The target was the thiol-disulfide isomerase-like thioredoxin from Shewanella.

Target sequence: MTLFRSLKLATVTLATSLILSLSAHASNFEKIPFEKTLFDQLQSQGNTVLIDVFAPWCPTCKKQQEVIGDYFAAHPDSEIKVLVVDFDEQPQWVKFFKAPRQSSLYLYKNGEQLWFSVAETREQKIFSALNSVSM

Starting antibody Fv, numbered sequentially along each chain: VH: EVQLVESGGGLVQPGGSLRLSCAASGFTFDNYTMHWVRQAPGKGLEWVASIIILRDITYYADSVKGRFTISADTSKNTAYLQMNSLRAEDTAVYYCAREDFRDPEIKALDYWGQGTLVTVSS VL: DIQMTQSPSSLSASVGDRVTITCRASQSIHKLLAWYQQKPGKAPKLLIYSASSLQSGVPSRFSGSRSGTDFTLTISSLQPEDFATYYCQQSIDILYTFGEGTKVEIK

Backbone model:
Amino acid sequence: MTLFRSLKLATVTLATSLILSLSAHASNFEKIPFEKTLFDQLQSQGNTVLIDVFAPWCPTCKKQQEVIGDYFAAHPDSEIKVLVVDFDEQPQWVKFFKAPRQSSLYLYKNGEQLWFSVAETREQKIFSALNSVSM
Amino acid sequence: EVQLVESGGGLVQPGGSLRLSCAASGFTFDNYTMHWVRQAPGKGLEWVASIIILRDITYYADSVKGRFTISADTSKNTAYLQMNSLRAEDTAVYYCAREDFRDPEIKALDYWGQGTLVTVSS
Amino acid sequence: DIQMTQSPSSLSASVGDRVTITCRASQSIHKLLAWYQQKPGKAPKLLIYSASSLQSGVPSRFSGSRSGTDFTLTISSLQPEDFATYYCQQSIDILYTFGEGTKVEIK
């Protein structure tokens, strides 16, 4: 007759559940390499797309990605897709968007450009733009 | 031929206001970012303000933020600098200059006007 | 705020001399640096963009180079019309800054 009917497993399973919850939340923010076919598909499906013209040597671009990350952490249900144009390796798409430099940000929906900025790092400005097109 | 012609400089009291104009011709104005750069007597160059003409996006040096306003009128191919609450330190020759907005390789001021003198003195 | 430290502040040289002017950025600006020439009473003139690209119409005796955050303007054989003040300018951020200038004078 086993004396062990105590539920010591409950504490282990609770800690595991907390870890899995945090992991699931973080996976909603993904930076996707730009690809024209994917962009066109997302636009035809009515998704809002943030175009991030990025260079790894650009401090402003890194600050922008931090602010964008903060947005998705605060808005886990956002369906905005982030497509990253590599400024150095994808010059054809830099030209296509008519980006004047790295740190250019664009919002697109249904083939329409809804917002454009250069060198913007202020949280209020970026969040306001992302919120205004989430409809 | 490309031309940038500044005007509106002059003598003004501290705390006063002045509006500079930069009349552009010989190029497609909307394809450019316009800049104001100033030079105090015997001193170096200081960037003041910029406007991306096509998008009406503006930027300011900390030294002028809240006092100066850059604007443009595309129907007149003219950029403006409204200068308020002027100080003695604002005494300078003010240049307008252009930058090709559409070329990510040429981030430089490729054409400059002749400048207009602003003197802030009691 | 990106500081541009330019040296020397002045130099004296003779026609035909090789002249070297340096500019150091306080942080990485990649190759986004321009050089300007200014003669007394005149507007600045663009010489070099993107660290080493020669602007159209600028004589080939002018050249630019980069080593990390250190940038150099070289005049290979100084001419009488090259006595002027030279400025560097960073253009990586839209908040542009200039070096303090280097005055090149007749020896």

All structures and binding effects described here were predicted by computation, and none was measured.

The first step introduced light-chain H30W in CDR-L1, where the histidine rested against target W57. The variant ranked far worse than the starting design, which remained the working design. No reliable binding pose emerged, so it could only be inferred that the larger indole fitted poorly beside the target's tryptophan.

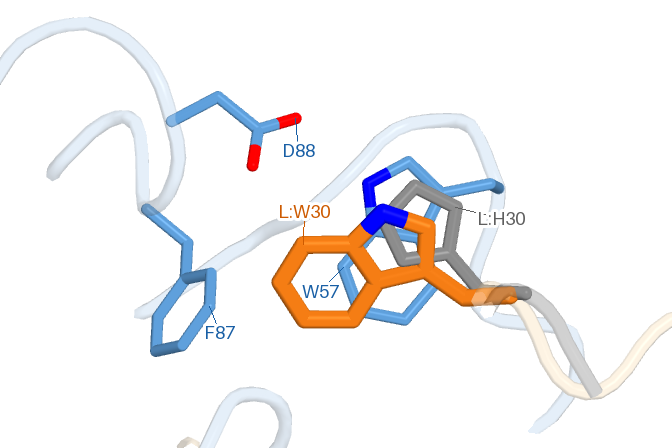
Light-chain H30W laid onto the earlier design's pose near target W57, F87 and D88, with the old side chain gray, the new one orange and target residues blue. Only one of the repeated predictions is pictured each time, with dashes for its possible hydrogen bonds; some don't hold up in repeat predictions, and the text doesn't count them.

Heavy-chain I57R replaced a CDR-H2 isoleucine that lay against target F116. Computed binding went down sharply, and the complex could not be modelled with confidence. A charged side chain was probably a poor substitute for a hydrocarbon next to this aromatic ring.

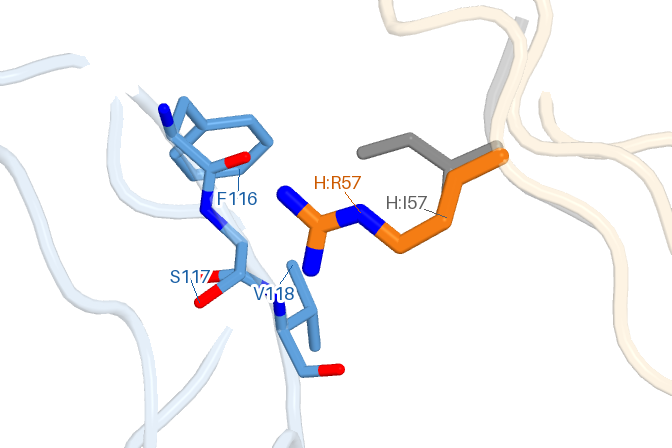
Heavy-chain I57R laid onto the earlier design's pose, with target F116, S117 and V118.

In the same loop, heavy-chain Y59E changed a tyrosine that was hydrogen-bonded to the backbone of target V118. Predicted binding was much weaker. The variant had no dependable pose, but glutamate, being shorter, charged and non-aromatic, seemed unlikely to reproduce the phenol's interaction.

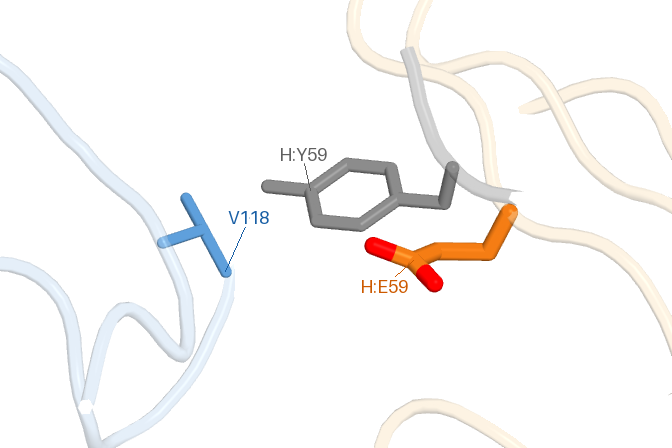
Heavy-chain Y59E beside target V118.

Light-chain D93W altered CDR-L3, where the aspartate formed a hydrogen bond with target T60. It ranked far worse, and its placement on the target was uncertain. Tryptophan both removed the carboxylate and added bulk, either of which might have been responsible.

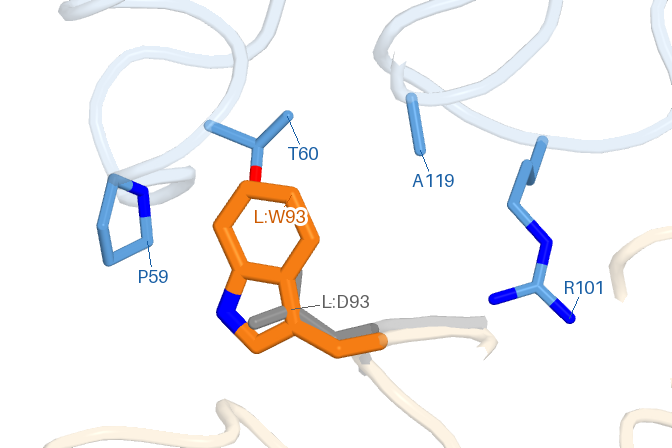
Light-chain D93W laid onto the earlier design's pose, with target P59, T60, R101 and A119.

Light-chain D93Y exchanged the same partner of target T60 for tyrosine. Computed binding fell steeply, leaving no trustworthy contacts to inspect. A hydroxyl at the end of a large ring apparently could not stand in for the short acidic side chain.

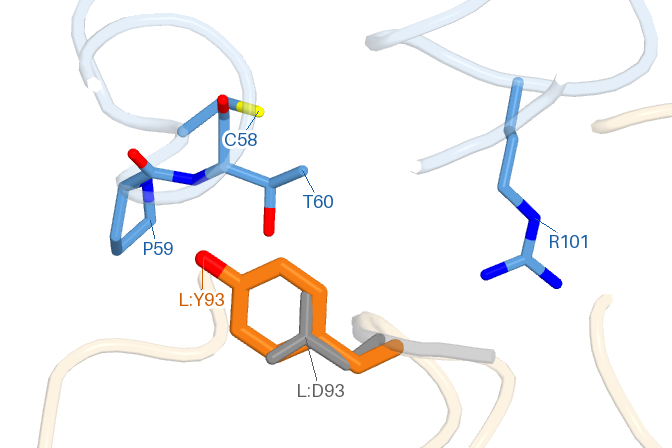
Light-chain D93Y laid onto the earlier design's pose, with target C58, P59, T60 and R101.

The next mutation, light-chain Y96A, shortened a CDR-L3 residue that was hydrogen-bonded to target R101. Predicted binding was far weaker, and the pose was unresolved. Alanine has no hydroxyl to offer, so the loss of a polar partner for the arginine was a plausible cause.

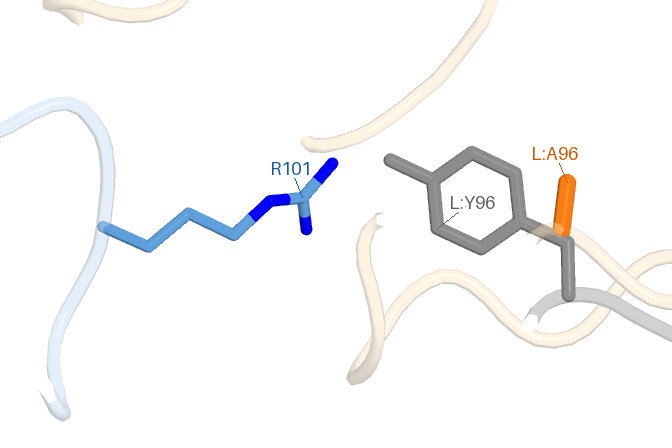
Light-chain Y96A beside target R101.

Light-chain D93N turned the aspartate that bonded to target T60 into its amide. This variant ranked far worse and could not be placed reliably. Because asparagine is nearly the same size, bulk alone could not explain the results at this position. The charge, or a role in shaping the loop, may have mattered more.

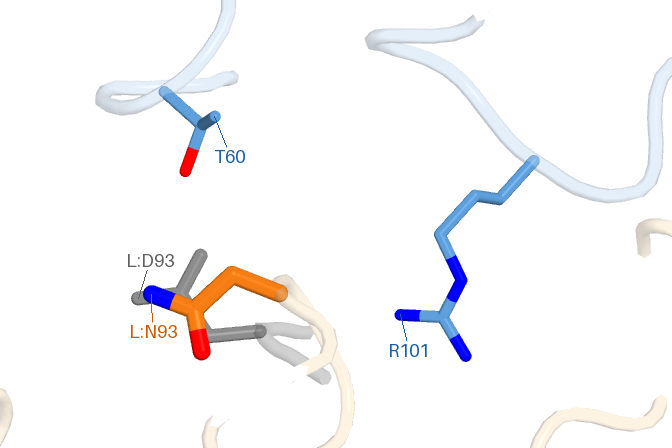
Light-chain D93N with target T60 and R101.

Heavy-chain Y59V put a small, branched residue in place of the tyrosine that reached the backbone of target V118. Computed binding went down by a wide margin, with no convincing pose. Since valine is neutral, the result suggested that losing the tyrosine was costly even when no charge was introduced.

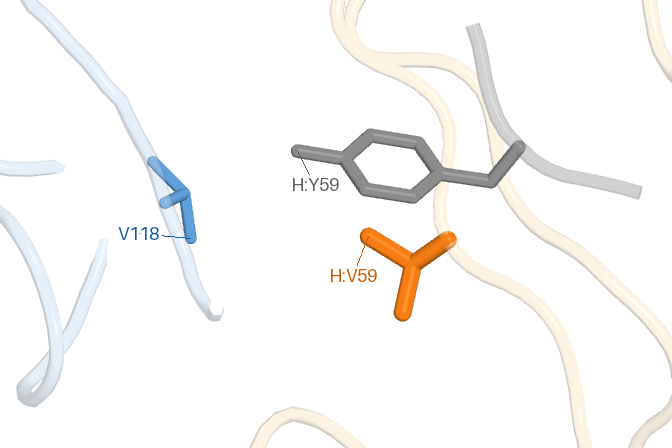
Heavy-chain Y59V beside target V118.

Light-chain S91W changed a CDR-L3 serine whose backbone was hydrogen-bonded to target R101. The variant ranked much worse than the still unmodified working design, and its binding geometry was uncertain. A backbone bond can survive substitution in principle, but the indole may have crowded the arginine or distorted the loop.

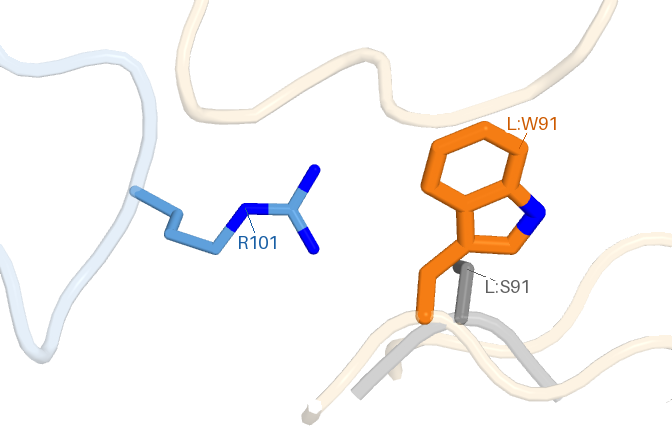
Light-chain S91W beside target R101.

Heavy-chain R55Y replaced a CDR-H2 arginine that formed a hydrogen bond with target Q113 and leaned on F116. Predicted binding was far stronger, and the variant became the working design. The tyrosine gave up target Q113 but kept F116, packed against P100, and made hydrogen bonds to Y106 and the backbone of F97 and K98. Elsewhere, heavy-chain I52 and L54 met target P100 and K98, respectively, and light-chain I94 met target R101, while heavy-chain F101 lost touch with target F116. The ring probably suited the nonpolar proline and phenylalanine surface while holding its hydroxyl near exposed backbone.

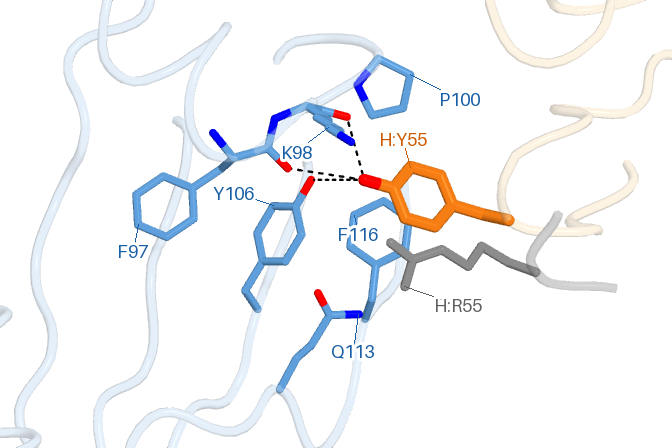
Heavy-chain R55Y among target F97, K98, P100, Y106, Q113 and F116.

On this background, light-chain I94Y altered the CDR-L3 isoleucine lying against target R101 and A119. Computed binding dropped markedly, and the mutation was discarded. The tyrosine retained only the A119 contact, and the backbone of light-chain I92 lost its hydrogen bond to target R101, although light-chain D93 regained its bond to target T60. The larger ring appeared to loosen the loop's hold on the arginine.

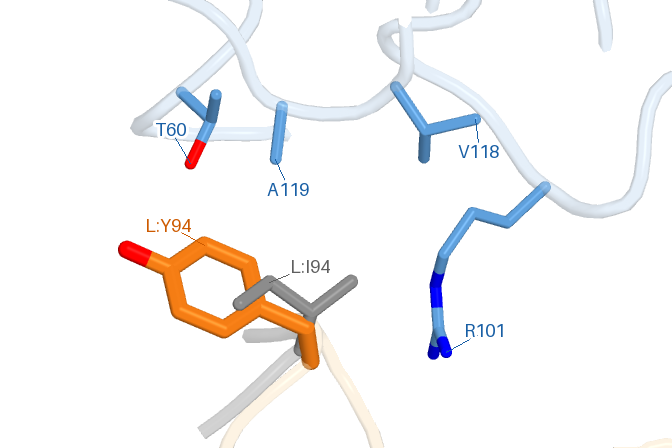
Light-chain I94Y with target T60, R101, V118 and A119.

Heavy-chain E105Y changed a CDR-H3 glutamate that had no persistent contact with the target. The variant ranked better, and the mutation was carried forward. The tyrosine packed against target F87 and P91 and formed a hydrogen bond with the F87 backbone. Heavy-chain P104 also reached target P100, heavy-chain K107 moved its hydrogen bond from the target P100 backbone to Q102, and heavy-chain Y55 lost its bond to target Y106. The gain most likely came from covering a nonpolar patch that glutamate had left unused.

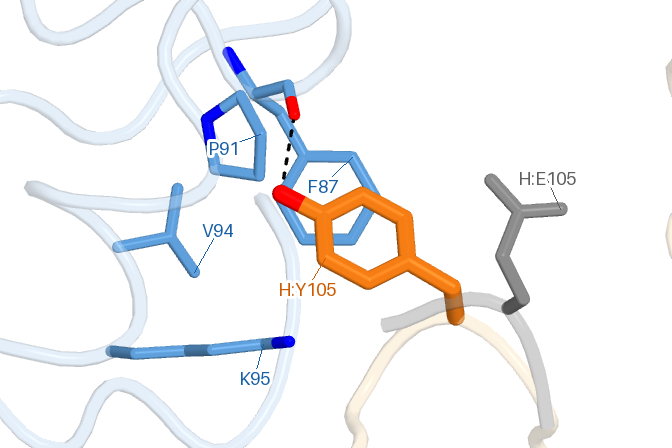
Heavy-chain E105Y with target F87, P91, V94 and K95.

Heavy-chain Y59I substituted isoleucine for the tyrosine bonded to the target V118 backbone. Predicted binding was much weaker than that of the working design. The isoleucine made no lasting target contact. Heavy-chain K107 shifted from target Q102 back to the P100 backbone, close to the like charge of R101, while light-chain I92 lost target P59 and gained a backbone bond to Q102. Together with glutamate and valine, this result pointed to a need for the tyrosine's reach and hydroxyl.

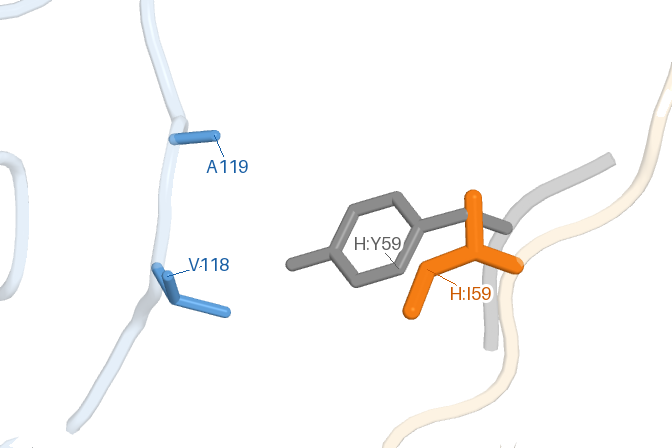
Heavy-chain Y59I with target V118 and A119.

Heavy-chain F101W enlarged a CDR-H3 aromatic residue that sat against target K98 and P100. Computed binding went up, and the mutation joined the working design. Tryptophan touched the same residues, so the contacts did not explain the gain, although its broader ring may have covered them more fully.

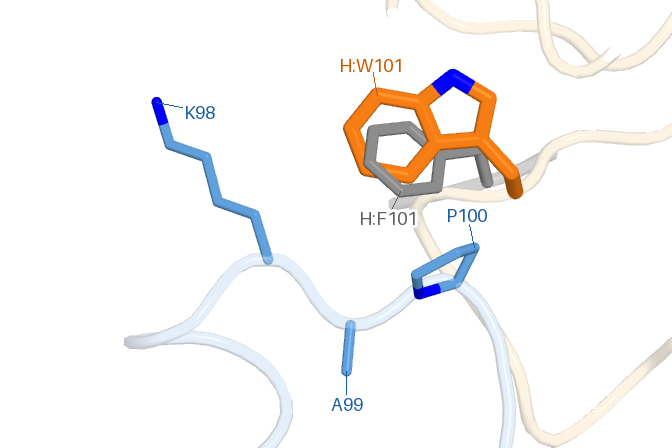
Heavy-chain F101W with target K98, A99 and P100.

Light-chain L32F replaced a CDR-L1 leucine in contact with target W57. Predicted binding was essentially unchanged, and leucine was retained. Phenylalanine kept the contact, while a salt bridge from heavy-chain E99 to target R101 and a bond from the light-chain I92 backbone to target Q102 reappeared without evident benefit. The site seemed to accept either hydrophobic residue.

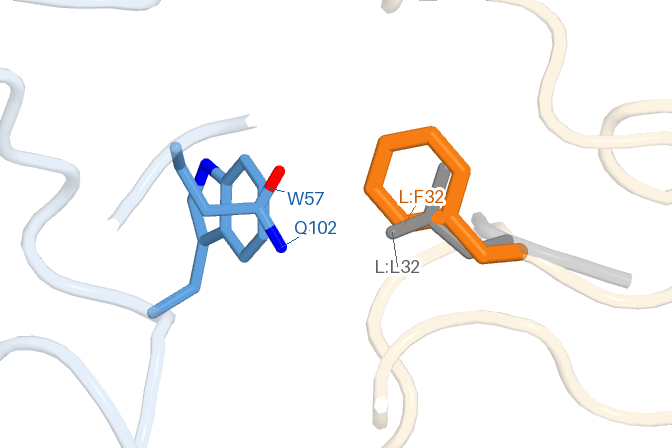
Light-chain L32F with target W57 and Q102.

The best design overall carried heavy-chain R55Y/F101W/E105Y with an unchanged light chain. It ranked far better than the start, and its interface was predicted with confidence.

Final sequence: VH: EVQLVESGGGLVQPGGSLRLSCAASGFTFDNYTMHWVRQAPGKGLEWVASIIILYDITYYADSVKGRFTISADTSKNTAYLQMNSLRAEDTAVYYCAREDWRDPYIKALDYWGQGTLVTVSS VL: DIQMTQSPSSLSASVGDRVTITCRASQSIHKLLAWYQQKPGKAPKLLIYSASSLQSGVPSRFSGSRSGTDFTLTISSLQPEDFATYYCQQSIDILYTFGEGTKVEIK

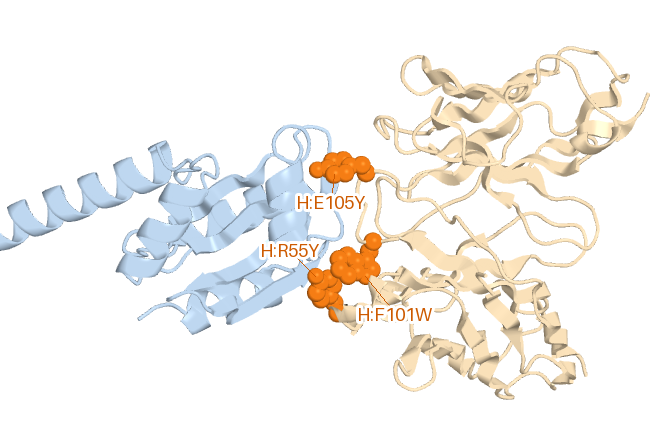
The whole final complex, with the target pale blue, the binder pale orange and the side chains that differ from the start as orange spheres.

Taken together, the predictions favored aromatic heavy-chain residues over the target's nonpolar patches: tyrosine at 55 against target P100 and F116, tryptophan at 101 against target K98 and P100, and tyrosine at 105 against target F87 and P91. Both tyrosines also bonded to the target backbone, as heavy-chain Y59 did at V118. Heavy-chain I52, I57 and P104 supplied further hydrophobic packing. In the light chain, the predictions favored keeping the arrangement around target R101, with backbone bonds from a small S91 and from I92, aliphatic packing from I94 and a hydrogen bond from Y96. Target W57 was met by light-chain H30 and by either leucine or phenylalanine at light-chain 32.

The changes to avoid, according to the predictions, were a shorter residue at heavy-chain 59, arginine at heavy-chain 57, truncation of light-chain Y96, and bulkier aromatics at light-chain 30, 91 or 94. Light-chain D93 was also best retained, since every replacement tried in the starting design ranked far worse, even though its bond to target T60 was absent from the final model.